# Mutating a nanobody against a cupin domain-containing protein

A lone aspartate stands out at this site on a cupin domain-containing protein. It is the only acidic residue on a surface of mostly hydrophobic strands, interspersed with polar side chains and lysines. The binder is a nanobody (VHH). All structures here are models, and every effect on binding is an estimate that no experiment has tested.

Target sequence: MIKIEEMSEGPLVKDLKALAEFAQDAIVSKVFLDRPAVNMTLFCMSRGQSLSEHTASKPAAIHVLQGRGVIHLGEEKYDATAGTWVYMPKDQRHAIDAAEDMVFLLTLFKQG

Starting nanobody: EVQLVESGGGLVQAGGSLRLSCVASGIDVEFNDLAWYRQPPGNERDWVATIGIMYTSYADSVKGRFTVSRDNAKNTLYLQMNSLEPEDTATYYCWDKYRKIWGQGTLVTVSS

Here is the predicted structure of the unmutated complex.
Amino acid sequence: MIKIEEMSEGPLVKDLKALAEFAQDAIVSKVFLDRPAVNMTLFCMSRGQSLSEHTASKPAAIHVLQGRGVIHLGEEKYDATAGTWVYMPKDQRHAIDAAEDMVFLLTLFKQG
Amino acid sequence: EVQLVESGGGLVQAGGSLRLSCVASGIDVEFNDLAWYRQPPGNERDWVATIGIMYTSYADSVKGRFTVSRDNAKNTLYLQMNSLEPEDTATYYCWDKYRKIWGQGTLVTVSS
Repeated sequence: MIKIEEMSEGPLVKDLKALAEFAQDAIVSKVFLDRPAVNMTLFCMSRGQSLSEHTASKPAAIHVLQGRGVIHLGEEKYDATAGTWVYMPKDQRHAIDAAEDMVFLLTLFKQG
Repeated sequence: EVQLVESGGGLVQAGGSLRLSCVASGIDVEFNDLAWYRQPPGNERDWVATIGIMYTSYADSVKGRFTVSRDNAKNTLYLQMNSLEPEDTATYYCWDKYRKIWGQGTLVTVSS
């Protein structure tokens, strides 16, 4: 029996390296925390994949954990590598291109 | 309590169109990876489409004919189905990937 993760308000410990998963020529995303104040999603982008321009209704942060790519913020382009951290106010236009297999953490701040 | 409720199924002629809805409660459709699956009579559930926080993806069998979208204000996921074929006959289910929660399903019958 596969255990379904319960919605809980308590602490959570996750090994993001173990959670990371790539698929050939694809983007894999995994929401691993969704609470009233915060949503956190791990993204694994295979080399050459792109996330098209998007906005979110809440402020967000991107934290690149592995690999490299280009993060677009409006009309500006930023090279991104492990350790790159980006804050985006709500409605910030953004897009991401993976130059290598790339892992990043997306944090959405749901309360404003 | 998280609930997903599908609607919009019905009988439609081959070549026709139909739009399914999945109304979510207890989660935000904007901040979660949600998917449509379908179960043809007597068969297993097959993945149809995913709408993630920053991306959409489609099974090869529906690309170009089906479009997944969401309305964040109504907390509703949609599946627009065009150029329907008898092989699209199935019960269609909305799926929350994080919580492993299914809706009750809505039946689509495509007649020749």

Numbering runs sequentially along each chain and follows no antibody scheme. Each step mutates the baseline, the best design so far, and is compared with it.

## Step 1: D to A at position 28, F to Y at 31, I to L at 53

Together, these mutations are predicted to impair binding severely. In the baseline, CDR1's D28 forms a salt bridge with target K110, and F31 rests against target N39, K58, L108 and K110. CDR2's I53 contacts target T41 and L108. Alanine removes the charge and the other two reshape nonpolar contacts, but the variant has no reliable placement that could separate these effects.

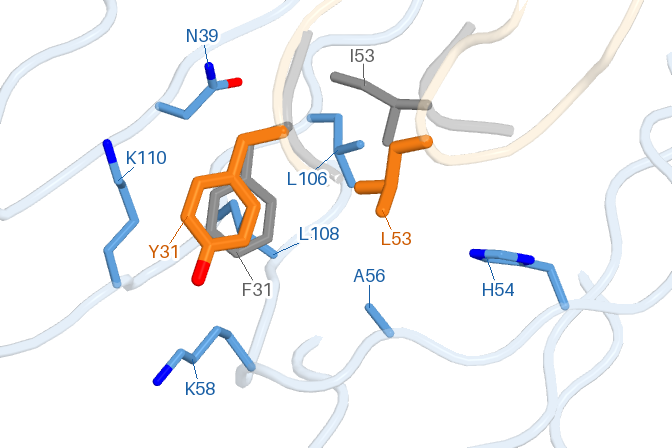
F to Y at 31 and I to L at 53 near target N39, L108 and K110, with old side chains gray, new ones orange and target residues blue. Here and below, any dashes link polar atoms that lie close in one sampled model; some don't hold up in repeat predictions, and the text doesn't count them.

## Step 2: D to V at position 28, R to E at 99

Against the baseline, this pair likely loses heavily on binding. CDR3's R99 normally forms a salt bridge with target D34 and hydrogen-bonds to its backbone. Glutamate would set acid against acid, while valine gives up the bridge to target K110. Either could explain why the modelled complex becomes uncertain.

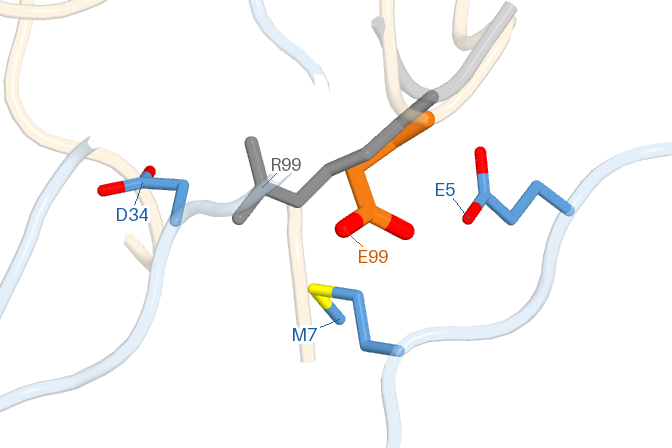
R to E at 99, laid onto the earlier design's pose, with target E5, M7 and D34.

## Step 3: E to L at position 30, Y to R at 98

The predicted annotation for this pair is strongly affinity-reducing. CDR1's E30 hydrogen-bonds to the side chain and backbone of target S57, which leucine's side chain cannot do. CDR3's Y98 lies along target V31, F32, L33 and D34, a largely nonpolar stretch that may suit arginine poorly. No dependable binding geometry emerges.

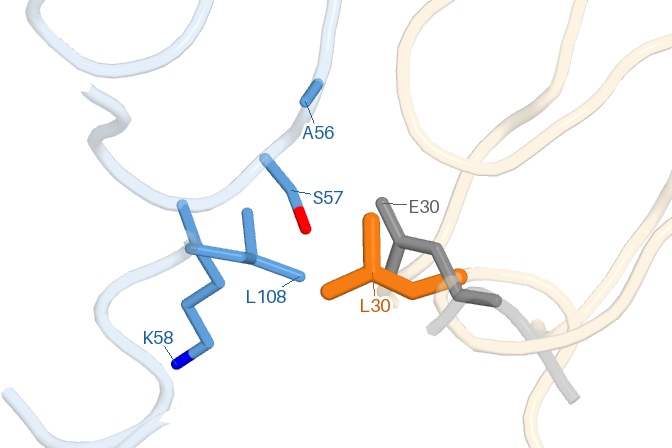
E to L at 30 with target A56, S57 and K58.

## Step 4: I to V at position 27, M to F at 54, K to H at 97

When introduced into this binder, these mutations have essentially no predicted effect on binding. CDR1's position 27 only grazes target D34 with either residue. In CDR2, F54 keeps methionine's contacts with target F43 and L51 and adds H54, H94 and L106. CDR3's H97 loses lysine's hydrogen bond to the backbone of target S29. Gain and loss may cancel, and the baseline stays.

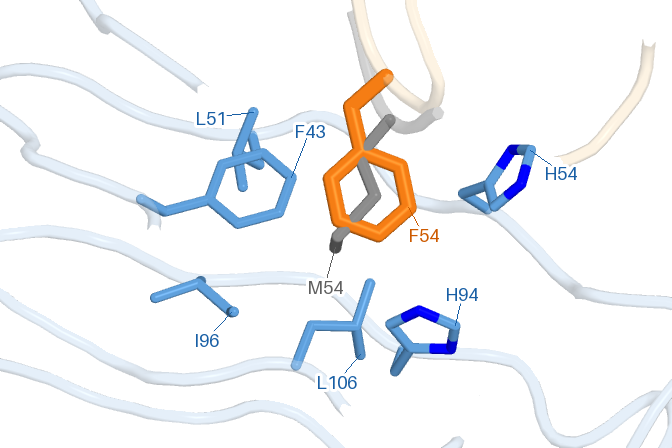
M to F at 54 among target F43, L51, H54 and H94.

## Step 5: F to R at position 31, N to Y at 32

This CDR1 pair likely loses to the baseline on binding by a wide margin. Arginine would put a positive charge where F31 meets target K58 and K110, and tyrosine replaces the small amide that hydrogen-bonds to target D34. The model cannot settle on a complex, so both explanations are tentative.

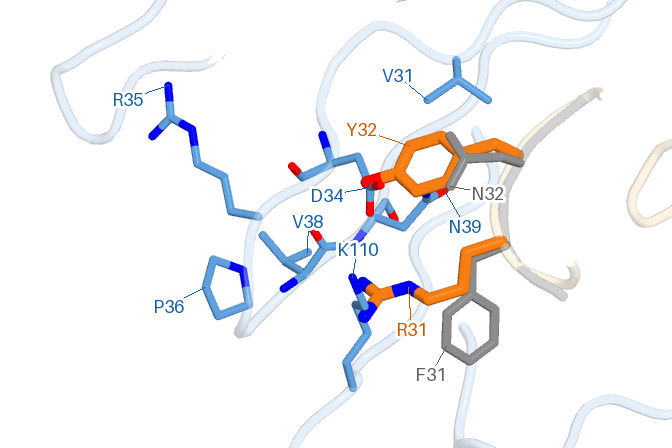
F to R at 31 and N to Y at 32, laid onto the earlier design's pose, with target D34, N39 and K110.

## Step 6: D to E at position 28, Y to F at 55, K to E at 97

The computed annotation for this trio is affinity-enhancing. E28 keeps the salt bridge to target K110, although it sits near the like charge of target D34. CDR2's F55 gives up tyrosine's hydrogen bond to target S29 but still leans on that residue and now reaches target F43. E97 makes no lasting contact. The new aromatic pairing may help, though no mutation is isolated. All three enter the baseline.

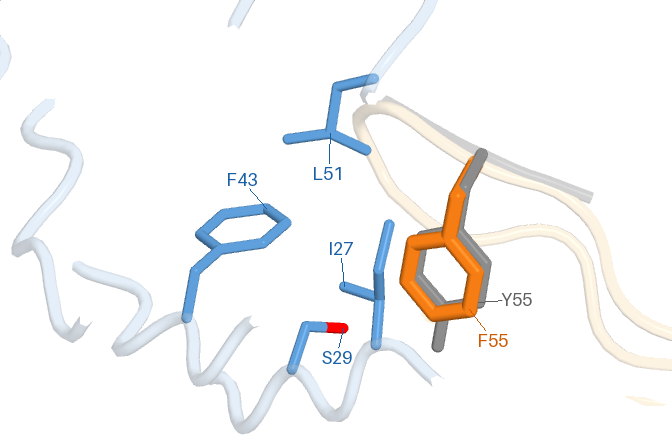
Y to F at 55 with target I27, S29, F43 and L51.

## Step 7: F to L at position 31, D to T at 33, M to F at 54

These mutations are expected to impair binding greatly, and the variant cannot be placed with confidence. Leucine removes the ring beside target L108, and threonine alters CDR1's hydrogen bond from D33 to target S29. Since F54 was tolerated in step 4, the two CDR1 mutations are the likelier causes.

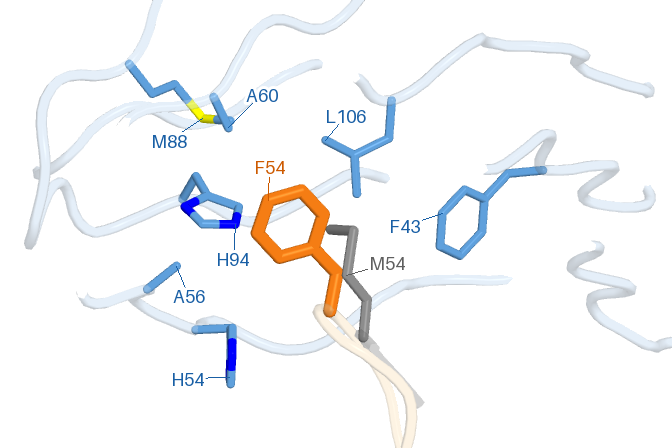
M to F at 54 with target F43, H54, H94 and L106.

## Step 8: N to K at position 32, I to Y at 53, R to Y at 99

Against the baseline, this set likely loses on binding. K32 turns a hydrogen bond with target D34 into a salt bridge. Y53 spreads across target F43, H54, A56, L106 and L108 and hydrogen-bonds to H94. However, Y99 only brushes target E5 and D34, and binder M54 trades target F43 for H94. The new contacts may not repay the loss of arginine's hold on D34.

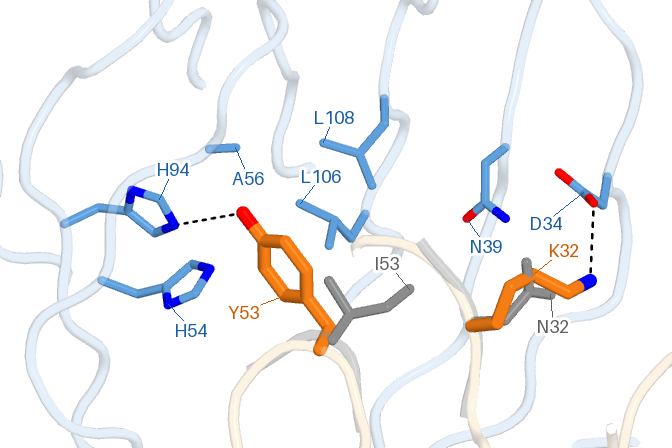
I to Y at 53 and N to K at 32 with target D34, H54, H94 and L108.

## Step 9: N to W at position 32, F to Y at 55, Y to V at 98

In prediction, this combination is sharply affinity-reducing, with no trustworthy complex. Tryptophan puts bulk where N32 bonds to target D34, and valine is probably too short to cover target V31 through D34 as Y98 does. Y55 restores a starting residue, making it a weaker suspect.

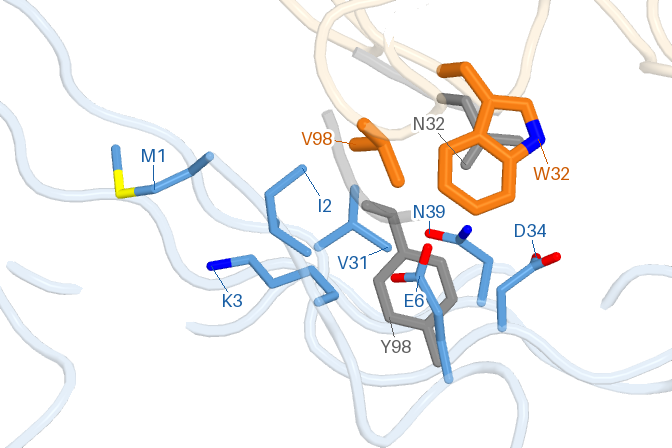
Y to V at 98 and N to W at 32 with target V31, D34 and N39.

## Step 10: F to Y at position 31, I to P at 53, K to E at 100

When introduced together, these mutations are predicted to impair binding badly. Tyrosine adds a hydroxyl to the ring beside target L108, and proline may distort CDR2 where I53 meets target T41 and L108. CDR3's K100 has no stable target contact to lose. The variant's placement is too uncertain to assign a cause.

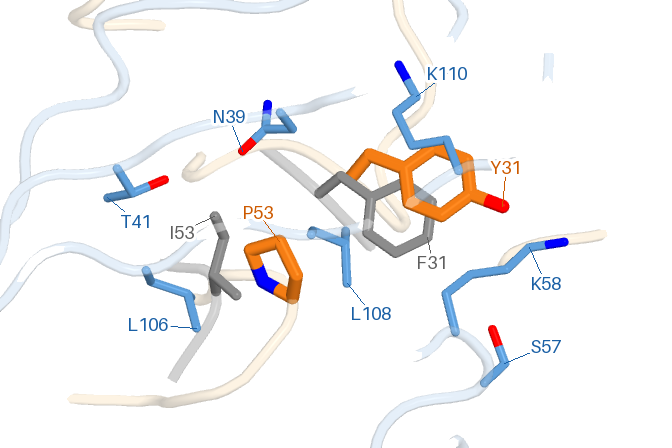
F to Y at 31 and I to P at 53 with target N39, T41, L108 and K110.

## Step 11: G to A at position 52

Against the baseline, G to A in CDR2 likely wins on binding. Glycine makes no persistent contact, and alanine only skims target S29, but nearby binder F55 gains contacts with target I27 and L51. The benefit may therefore be indirect, with the methyl group steadying the loop and seating the ring. A52 joins the baseline.

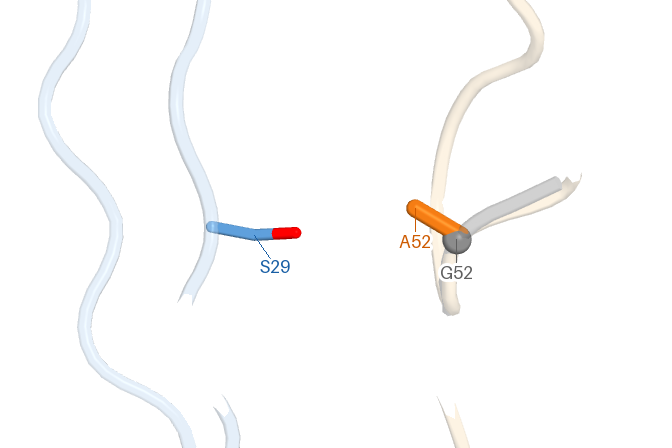
G to A at 52 beside target S29.

## Step 12: Y to I at position 98

The predicted annotation for this CDR3 mutation is strongly affinity-reducing. Of tyrosine's partners, target V31, F32, L33 and D34, isoleucine keeps only V31. Binder I53 also leaves target T41, while M54 gains target L106. Hydrophobicity alone seems insufficient here, and tyrosine's length and flat shape probably matter.

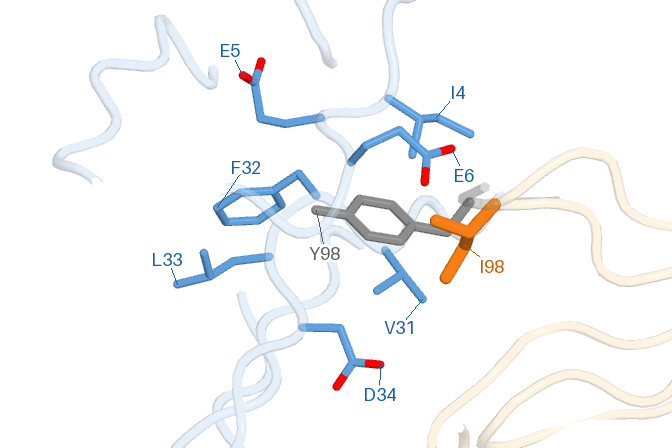
Y to I at 98 with target V31, F32, L33 and D34.

## Step 13: D to Y at position 33, I to T at 53, M to Q at 54

This trio is predicted to impair binding markedly, leaving the binder's position unresolved. Tyrosine is far larger than the aspartate that bonds to target S29. Threonine and glutamine bring polar groups to the target's nonpolar F43, L51 and L108, where burying them could be costly.

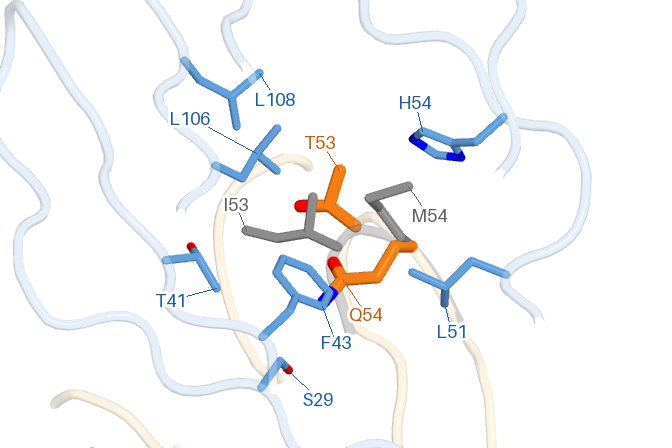
M to Q at 54 and I to T at 53, laid onto the earlier design's pose, with target T41, F43, L51 and L108.

## Step 14: D to G at position 33

Against the baseline, glycine here likely loses on binding. The hydrogen bond to target S29 disappears, leaving a faint touch on target V31, while binder I53 picks up target L106. This suggests that the polar link is worth keeping, though glycine may also loosen CDR1.

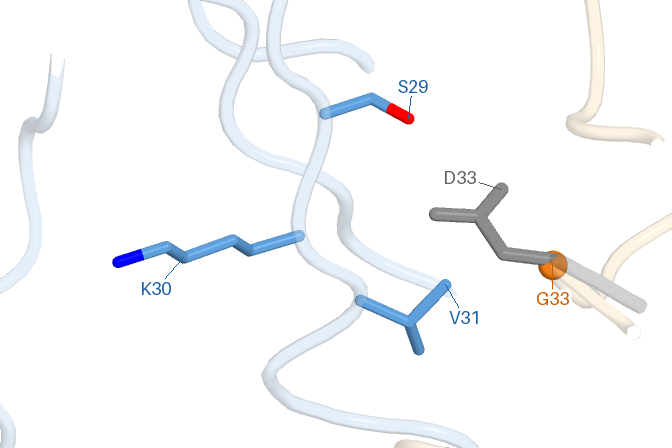
D to G at 33 with target S29, K30 and V31.

## Step 15: E to K at position 30, N to S at 32, Y to F at 98

The modelled annotation for this set is heavily affinity-reducing, and no credible complex results. Lysine reverses the charge of the residue that bonds to target S57, and serine shortens the reach toward target D34. F98 keeps the ring, but its companions obscure whether tyrosine's hydroxyl matters.

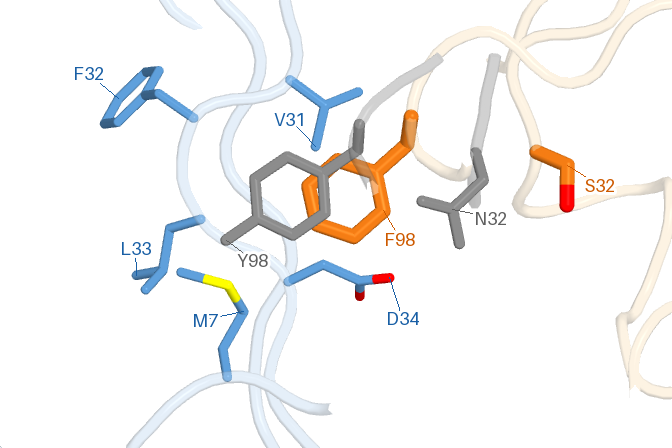
Y to F at 98 and N to S at 32 with target V31, F32, L33 and D34.

## Step 16: E to I at position 30

Introduced alone, isoleucine is predicted to impair binding severely. Glutamate's hydrogen bonds to target S57 give way to a glancing contact. Binder I53 also loses target T41 and its backbone hydrogen bond to target H54, although M54 gains target L106. E30 appears to anchor the binder to this target loop, consistent with the losses that accompanied leucine and lysine.

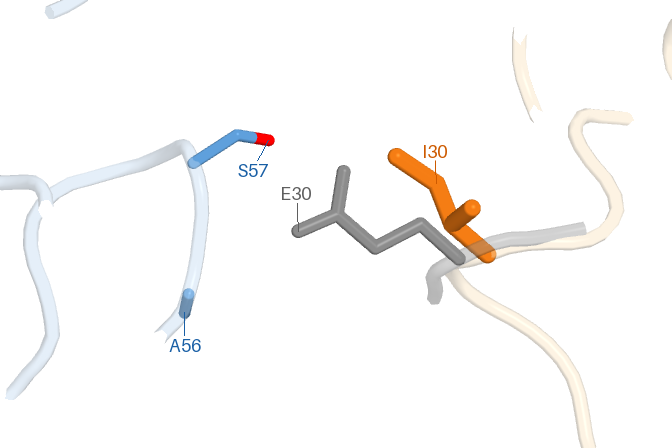
E to I at 30 with target A56 and S57.

## Step 17: D to N at position 33, S to T at 57

Against the baseline, this pair likely wins on binding. N33 keeps the hydrogen bond to the side chain of target S29 and adds one to its backbone, plausibly because an amide can donate as well as accept. Binder position 57, in CDR2, stays clear of the target with either residue. Binder I53 gains target F43 and loses its backbone bond to target H54. Asparagine offers the more direct explanation but is not tested alone. Both mutations carry forward.

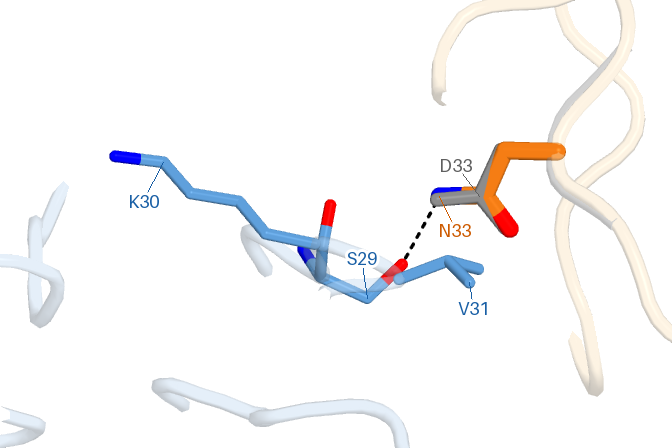
D to N at 33 with target S29, K30 and V31.

## Step 18: F to Y at position 31, I to G at 53

This pair is annotated as strongly affinity-reducing in prediction, with no well-defined complex. Glycine removes the side chain resting on target F43. Tyrosine at 31 again features in a large loss, but it has never appeared without a mutation at 53, so its own effect is unknown.

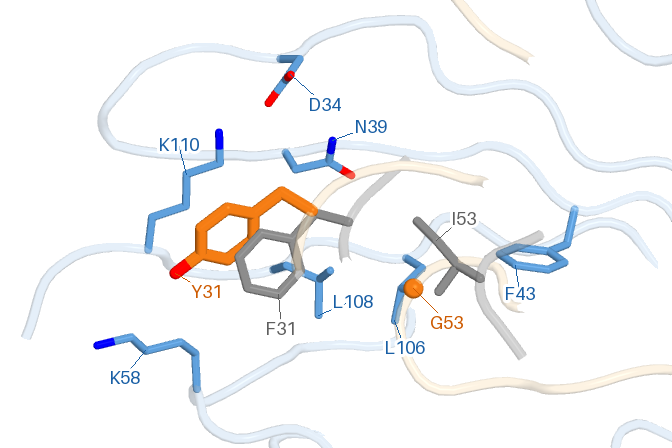
F to Y at 31 and I to G at 53 with target N39, F43, L108 and K110.

## The resulting design and what the target wants

The best design comes from step 17 and carries E28, N33, A52, F55, T57 and E97. It is predicted to bind far better than the starting nanobody, with a confidently modelled interface.

Final nanobody: EVQLVESGGGLVQAGGSLRLSCVASGIEVEFNNLAWYRQPPGNERDWVATIAIMFTTYADSVKGRFTVSRDNAKNTLYLQMNSLEPEDTATYYCWDEYRKIWGQGTLVTVSS

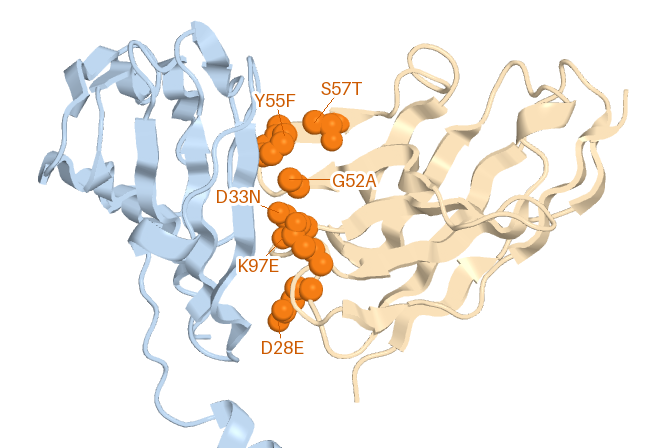
The whole final complex, with the target pale blue, the binder pale orange and side chains that differ from the start as orange spheres.

The predictions favor a hydrophobic center in CDR2: binder I53, M54 and F55 against target F43, with the latter two also on L51 and alanine at 52 supporting them. Around it, they favor glutamate at 30 for target S57, a compact polar residue such as asparagine at 33 for target S29, and tyrosine at 98 along target V31 through D34. Single mutations support the choices at 30, 52 and 98, and the value of a side chain at 33.

On weaker evidence from combined mutations, they also favor an acid at 28 for target K110, phenylalanine at 31 beside target L108, and N32 and R99 for target D34. The models argue against a nonpolar residue at 30, glycine at 33 or a short aliphatic side chain at 98, and caution against trading established salt bridges and hydrogen bonds for extra bulk.